The target is a DUF982 domain-containing protein from Phyllobacteriaceae.

Target sequence: MPLKPRQPATAPERIVAVAVRFKGLTVTLPAPARHGDVLHPLHDFTGCVLGGEDQGFLTSTGRFVDRKHAVDIARAAGQIETPRWPPDLYSEDLW

Starting binder: DEKKILKKILKKLLKLLLYLVKKNGGDSEITFRVSFEESGARISFTVTSKKIKATYYDPDNNIVKSKEAGVDDIDEIAEWFLEIRERQ

Computed backbone of the complex, before any changes:
């Protein structure tokens, strides 16, 4: 009786935390934190307004992805069907 | 200057996380991380209702050093972070 090759069980890449990049740092915060928890004090103390490329998420594989890329990852992982504010993912879509 | 501003931001984030831990029943912990984009090193901060533990990992994921302080001593954690950032 031939054995079927066992396919490796790999969890799909998932969105696991909010992440914000500024001044050479990536700050990653888990639920229930949101981007505003970093963005508000950053703005209050410096006047800085970050562009969308610096507002994103940490994935389960340890990489930073912006809000648009994060939609694709979250959808593929079954975390969302449709983001509330296309084309971007927000933490409100997840927690 | 930038150092003072980063210290203020970090202390505000730590206070927020302390608030969230206490809101979630007091026995929980929350971990957040700050990664240094250029070197690939990072610091992980674990916050409980009683203490903050910060652990510095090099780019190869080895633990280099750590700092622990009570929640009334957030300033000590923030200064420790700034010392590490200056060496990046």

All structures and binding outcomes here are computed predictions, with no affinity measurements behind them.

## Round 1: Glu2→Asp + Phe32→Tyr

The starting binder is the current lead. Its Glu2, in the first helix, touches target Lys23, and Phe32, in the first strand, meets target Leu29.

The pair is predicted to impair binding greatly. Asp2 forms a salt bridge with Lys23 and Tyr32 also reaches target Val27, so added contacts need not help. The tyrosine hydroxyl may be costly in nonpolar surroundings.

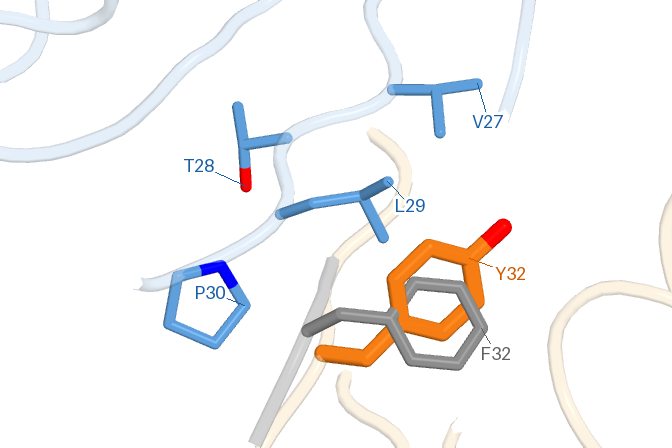
Phe32→Tyr near target Val27 and Leu29, with the old side chain gray, the new one orange and target residues blue. In every panel, a dashed line is a polar contact in that particular model; the description keeps to bonds found in a majority of the models.

## Round 2: Leu20→Glu + Glu37→Tyr

Binder Leu20, in the first helix, rests on target Pro32. Binder Glu37, in a loop, touches target Arg21, Gly24 and Leu25, hydrogen-bonding to Thr26 and the Gly24 backbone.

The result is a large predicted loss. Glu20 leaves Pro32, while Tyr37 gives up Leu25 and Thr26. Losing either the nonpolar contact or the acid beside Arg21 could be responsible.

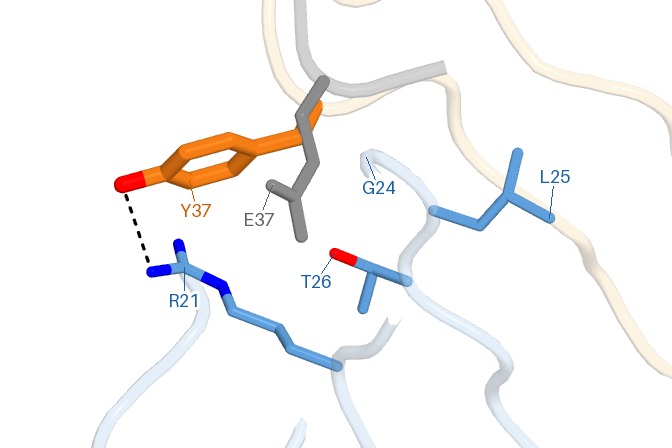
Glu37→Tyr beside target Arg21, Gly24, Leu25 and Thr26.

## Round 3: Leu82→Glu + Ile84→Ala

Both positions lie in the binder's second helix, without steady target contact.

This variant comes out far behind in the prediction. The new residues also miss the target, but binder Ile9, Leu20 and Arg85 lose their links to target Phe22, Pro32 and Lys23, respectively. The original hydrophobic side chains may support the fold that positions the interface.

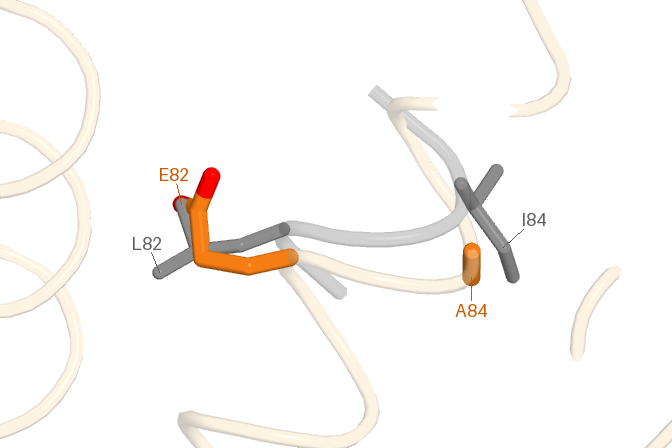
Leu82→Glu + Ile84→Ala, with no target residue close enough to draw.

## Round 4: Leu6→Phe + Phe36→Met

Leu6, in the binder's first helix, contacts target Phe22, and Phe36, in its first strand, covers target Leu25.

Predicted binding suffers heavily. Both new residues touch Leu25, but position 6 leaves Phe22 and binder Glu37 loses target Arg21. Shape seems to matter here as well as hydrophobicity.

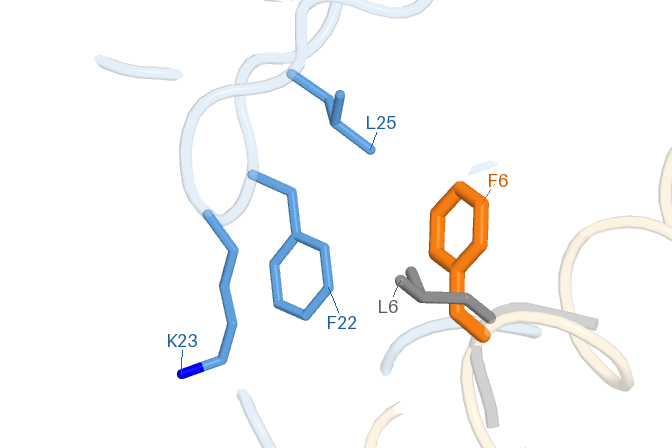
Leu6→Phe near target Phe22, Lys23 and Leu25.

## Round 5: Phe32→Met + Arg42→Tyr

Binder Phe32 lies against target Leu29, while Arg42, in the binder's second strand, has no lasting target contact.

The pair is predicted to improve binding and becomes the current lead. Met32 spans target Val27 and Leu29, while Tyr42 makes no steady contact. Binder Phe81 now reaches target Leu25, and Arg33 adds a hydrogen bond to target Thr28. Flexible methionine may let the strands settle together, though neither change is tested alone.

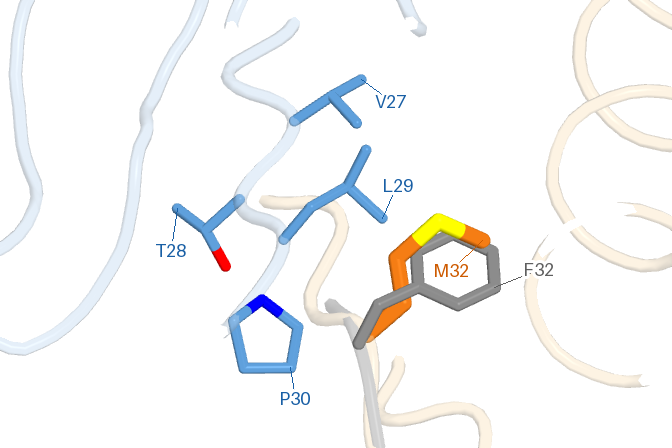
Phe32→Met beside target Val27, Thr28, Leu29 and Pro30.

## Round 6: Leu20→Gln + Met32→Ile

Binder Leu20 meets target Pro32, and Met32 lies across target Val27 and Leu29.

A large predicted loss follows. Gln20 only grazes Pro32, and Ile32 keeps Leu29 alone. Binder Phe81 and Arg85 also detach from target Leu25 and Lys23. Branched isoleucine may lack methionine's reach, and polar glutamine may suit the proline ring poorly.

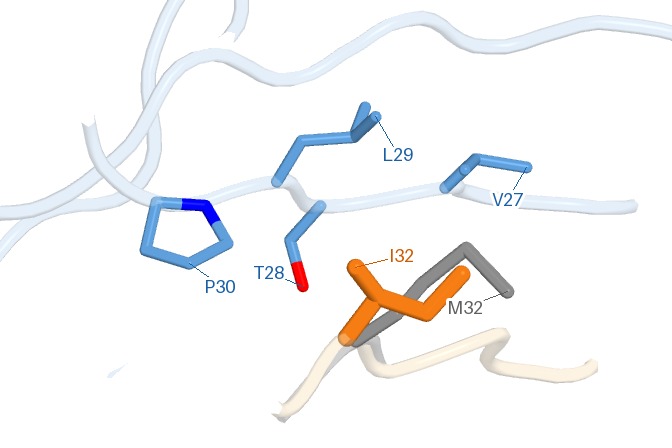
Met32→Ile near target Val27 and Leu29.

## Round 7: Glu2→Val + Phe81→Ile

Binder Glu2 touches target Lys23, and Phe81, in the second helix, touches target Leu25.

The changes are predicted to impair binding severely. Neither replacement holds a target contact. Binder Leu13 gains target Val27 as Val34 loses it, and Arg85 loses its hydrogen bond to the target's Lys23 backbone. The smaller side chains probably fall short of their partners.

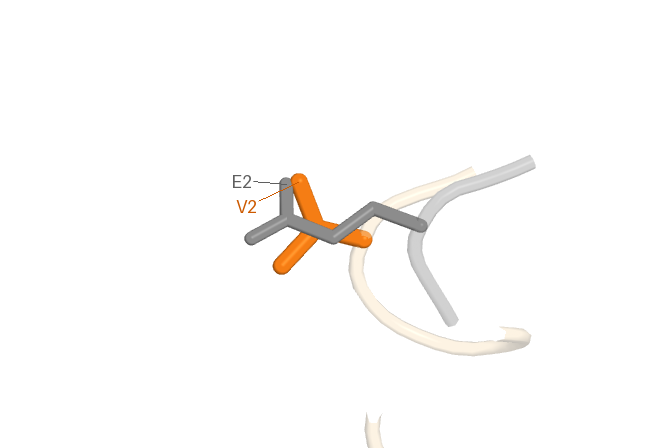
Glu2→Val, with the old binder laid onto the new pose and no target residue near enough to draw.

## Round 8: Leu6→Met + Ile9→Phe

In the binder's first helix, Leu6 contacts target Phe22 and Leu25, and Ile9 sits among target Phe22, Leu42 and Phe45.

Predicted binding is about level, so the current lead stays. Met6 keeps both partners, while Phe9 trades Phe45 for target Val38 and Pro41. Binder Lys12 gains Phe45, but Glu2 and Leu13 lose their contacts. This patch appears to accept some rearrangement of nonpolar side chains.

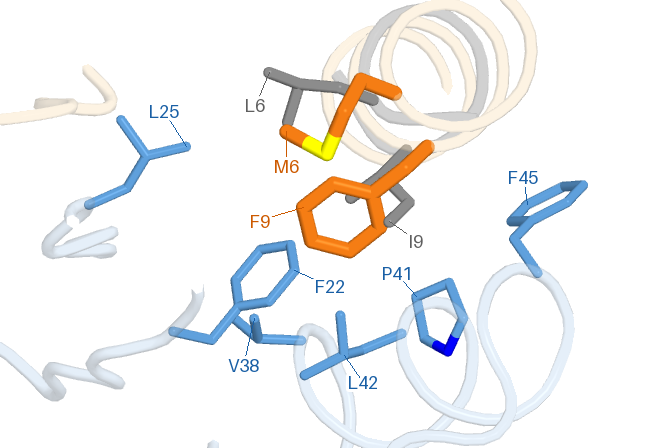
Leu6→Met + Ile9→Phe among target Phe22, Leu25, Val38, Pro41, Leu42 and Phe45.

## Round 9: Ile9→Val + Ser35→Gly

Binder Ile9 touches target Phe22, Leu42 and Phe45. Ser35, in the first strand, pairs backbone to backbone with target Thr26.

The prediction hardly moves, and neither change is kept. Val9 loses Phe22 and binder Met32 loses target Val27, while Arg85 gains target Leu25. Gly35 preserves the pairing, plausibly because that bond needs no side chain.

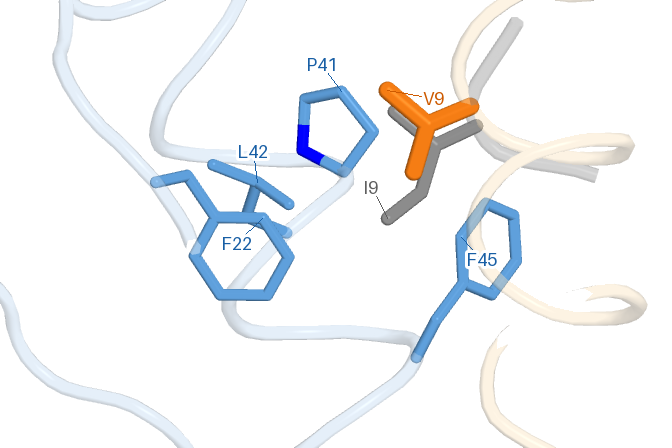
Ile9→Val near target Phe22, Leu42 and Phe45.

## Round 10: Phe36→Trp + Glu37→His

Binder Phe36 rests on target Leu25, and Glu37 hydrogen-bonds to the backbone of target Gly24.

The design falls far behind in the prediction. Trp36 keeps Leu25, and His37 keeps the backbone bond while adding a hydrogen bond to target Arg21. Binder Phe81, however, loses Leu25. Tryptophan may crowd it out, and histidine removes a negative charge near the arginine.

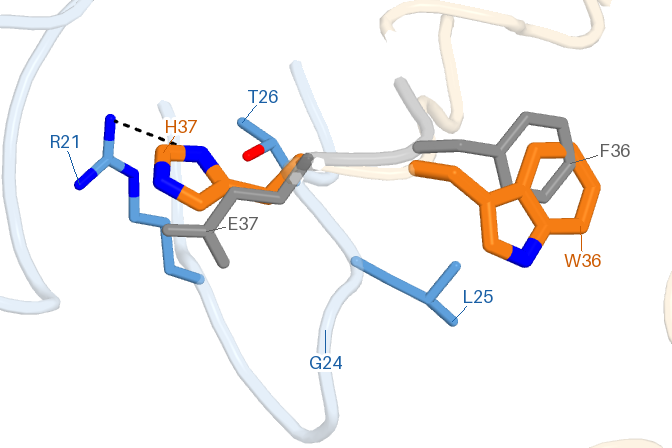
Phe36→Trp + Glu37→His beside target Arg21, Gly24, Leu25 and Thr26.

## Round 11: Ile5→Met + Leu16→Tyr

Along the binder's first helix, Ile5 meets target Thr46 and Leu16 meets target Asp37.

The predicted loss is large. Met5 moves to target Lys23 and Phe45, Tyr16 hydrogen-bonds to Asp37, and binder Lys12 forms a salt bridge with target Asp44. Meanwhile, binder Leu6, Leu20 and Arg85 lose target Leu25, Pro32 and Lys23, respectively. The helix may shift at a cost that the new polar bonds cannot repay.

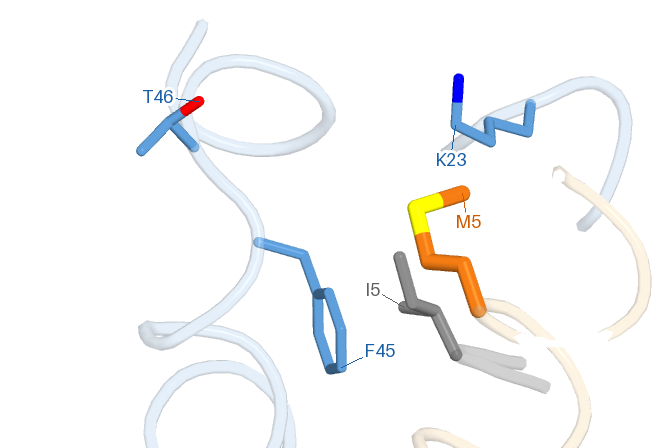
Ile5→Met near target Lys23, Phe45 and Thr46.

## Round 12: Lys12→Tyr + Leu13→His

These neighbors in the binder's first helix touch target Pro41 and Val38, respectively.

Together the changes are predicted to impair binding sharply. Tyr12 stays on Pro41. His13 contacts target Leu29, Val38 and Pro41 and hydrogen-bonds to the Asp37 backbone, while binder Met32 loses target Val27. The rings may be too bulky here, but the contacts give no clear explanation.

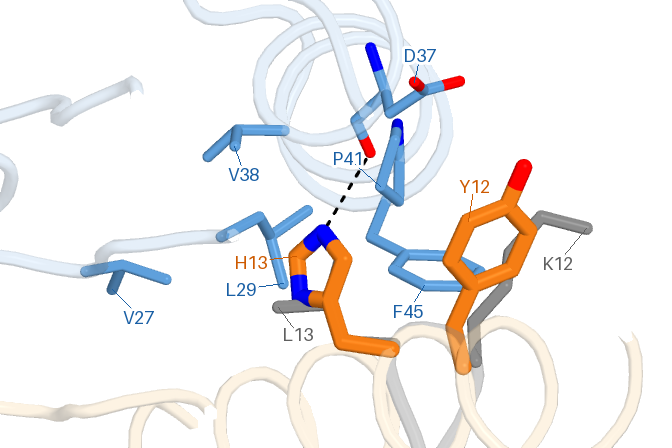
Lys12→Tyr + Leu13→His near target Leu29, Asp37, Val38 and Pro41.

## Round 13: Leu6→Ser + Lys12→Trp

Binder Leu6 lies against target Phe22 and Leu25, and Lys12 against target Pro41.

Predicted binding drops steeply. Trp12 retains Pro41, but Ser6 has no steady partner. Small, polar serine probably leaves a hydrophobic patch uncovered, although an aromatic residue at position 12 may also contribute.

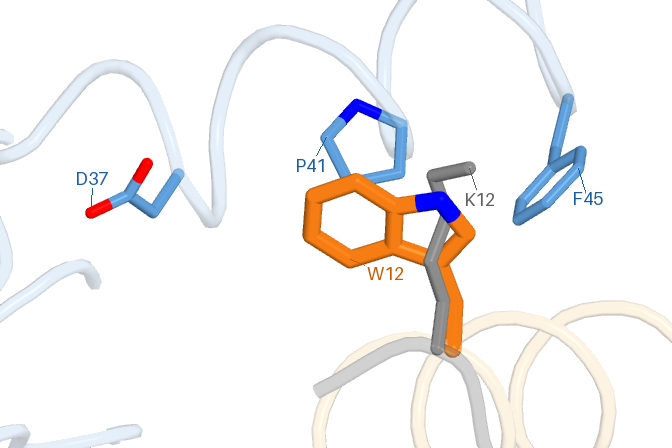
Lys12→Trp beside target Asp37, Pro41 and Phe45.

## Round 14: Lys8→Arg + Met32→Phe

Lys8, in the binder's first helix, leans on target Phe45, while Met32 spans target Val27 and Leu29.

This pair comes out well behind in the prediction, by a large margin. Arg8 keeps Phe45, but Phe32 touches only Leu29 and binder Phe81 loses target Leu25. Reversing one change from round 5 thus undoes contacts gained there. That points toward methionine, though Arg8 prevents a clean comparison.

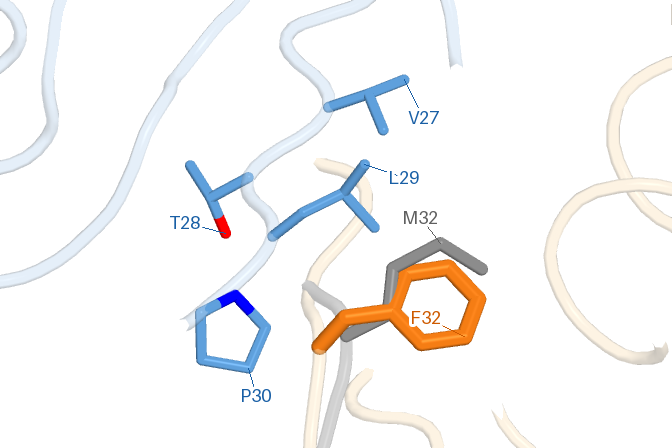
Met32→Phe near target Val27 and Leu29.

## Round 15: Leu13→Asn + Ser35→Thr

Binder Leu13 contacts target Val38, and Ser35 pairs with the backbone of target Thr26.

The outcome is a predicted loss. Thr35 maintains the pairing, while Asn13 leaves Val38 for target Leu29 and a hydrogen bond to the Asp37 backbone. Binder Ile9 gains target Pro41, but Met32 loses target Val27 and Phe81 loses target Leu25. Looser nonpolar packing may be the cause.

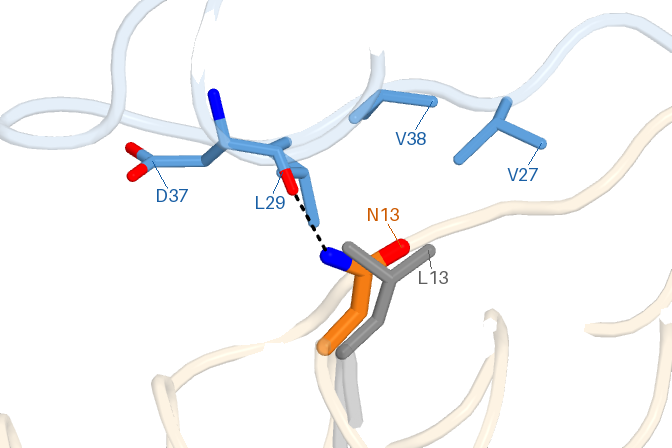
Leu13→Asn among target Val27, Leu29, Asp37 and Val38.

## Round 16: Glu2→Asp + Ile9→Ser

Binder Glu2 touches target Lys23, and Ile9 nestles among target Phe22, Leu42 and Phe45.

A heavy predicted loss results. Asp2 forms a salt bridge with Lys23 and touches Phe45. Ser9 keeps Leu42 and hydrogen-bonds to the target's Pro41 backbone, but loses both aromatic partners. Neighboring helix contacts also rearrange, suggesting that serine is too small and polar to anchor the helix.

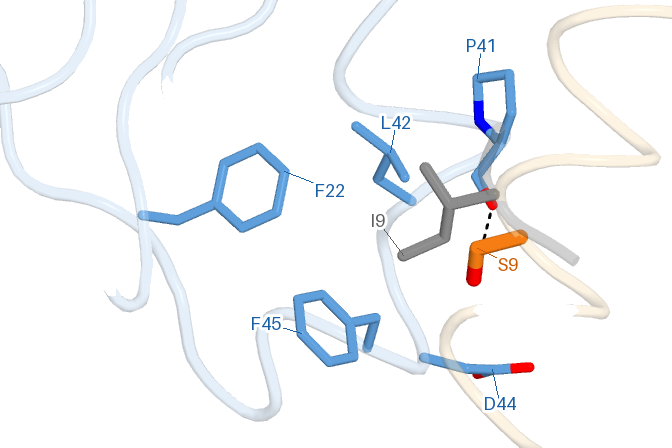
Ile9→Ser near target Phe22, Pro41, Leu42 and Phe45.

## Round 17: Leu13→Asp + Arg33→Gly

Binder Leu13 meets target Val38, while Arg33, in the first strand, hydrogen-bonds through its backbone to target Thr28.

Predicted binding is essentially unchanged, and the current lead stands. Gly33 keeps the backbone bonds and Asp13 moves to target Leu29. Binder Met32 and Val34 lose target Val27, and Phe81 loses target Leu25. The contacts do not explain this tolerance, which cautions against blaming polarity at position 13 for earlier losses.

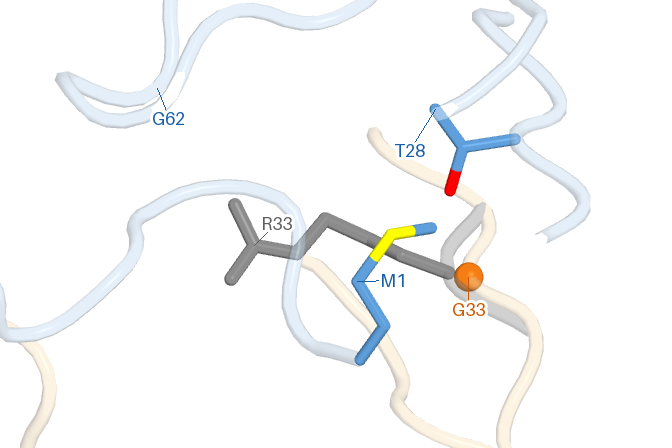
Arg33→Gly near target Met1, Thr28 and Gly62.

## Round 18: Arg33→Ile + Val34→Ile

In the binder's first strand, Arg33 pairs with target Thr28, and Val34 touches target Leu25 and Val27.

This variant comes out ahead in the prediction and becomes the current lead. Ile33 keeps the backbone pairing and reaches target Lys4, while Ile34 retains both partners. Isoleucine favors strands and may fill the space better than valine. Removing arginine could also ease repulsion near Lys4, but the credit cannot be divided.

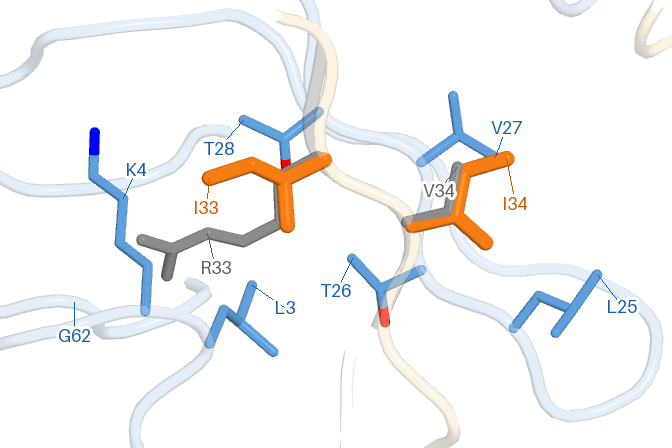
Arg33→Ile + Val34→Ile beside target Lys4, Leu25, Val27 and Thr28.

## Round 19: Ile9→Val + Asn61→Gly

Binder Ile9 contacts target Phe22, Leu42 and Phe45, and Asn61, in a loop, just brushes target Pro5.

The changes are predicted to impair binding. Gly61 has no steady contact, and both Val9 and binder Leu6 lose Phe22, although Arg85 gains target Leu25. Valine was tolerated in round 9, so the loop change or the altered background may account for the difference.

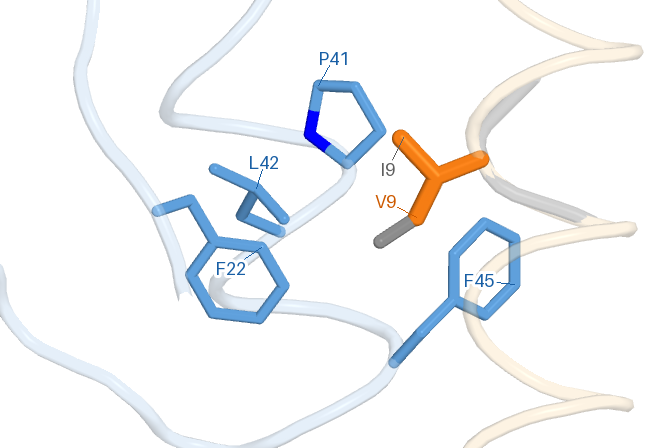
Ile9→Val among target Phe22, Pro41, Leu42 and Phe45.

## What the predictions favor

The best design comes from round 18 and carries Phe32→Met + Arg33→Ile + Val34→Ile + Arg42→Tyr. It is predicted to bind far better than the starting binder, with a confidently modelled interface.

Final binder: DEKKILKKILKKLLKLLLYLVKKNGGDSEITMIISFEESGAYISFTVTSKKIKATYYDPDNNIVKSKEAGVDDIDEIAEWFLEIRERQ

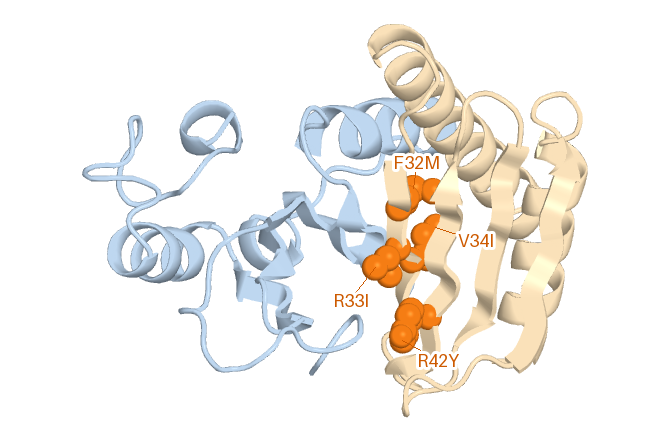
The final complex, with the target pale blue, the binder pale orange and side chains that differ from the start as orange spheres.

The predictions favor a binder strand that pairs with the target through backbone bonds from positions 33, 35 and 37 to target Thr28, Thr26 and Gly24. Flexible Met32 and branched Ile34 cover target Leu25, Val27 and Leu29, with Phe36 and Phe81 also meeting Leu25. In the final model, binder Ile33 touches target Lys4, Tyr42 reaches target Pro5, and acidic Glu37 forms a salt bridge with target Arg21.

The binder's first helix does best with nonpolar side chains at positions 5, 6, 9 and 20, facing target Phe22, Leu25, Pro32, Leu42, Phe45 and Thr46. Positions 6 and 9 allow some hydrophobic variation, and the preference at 13 is less clear.

Because the changes come in pairs, individual warnings remain inferences. The predictions argue against serine at binder positions 6 and 9, polar residues at 20, aromatic rings at 12 and 32, and replacing Glu37. They also discourage disturbing the second helix's hydrophobic residues, even away from the target, or trading nonpolar packing for extra hydrogen bonds and salt bridges.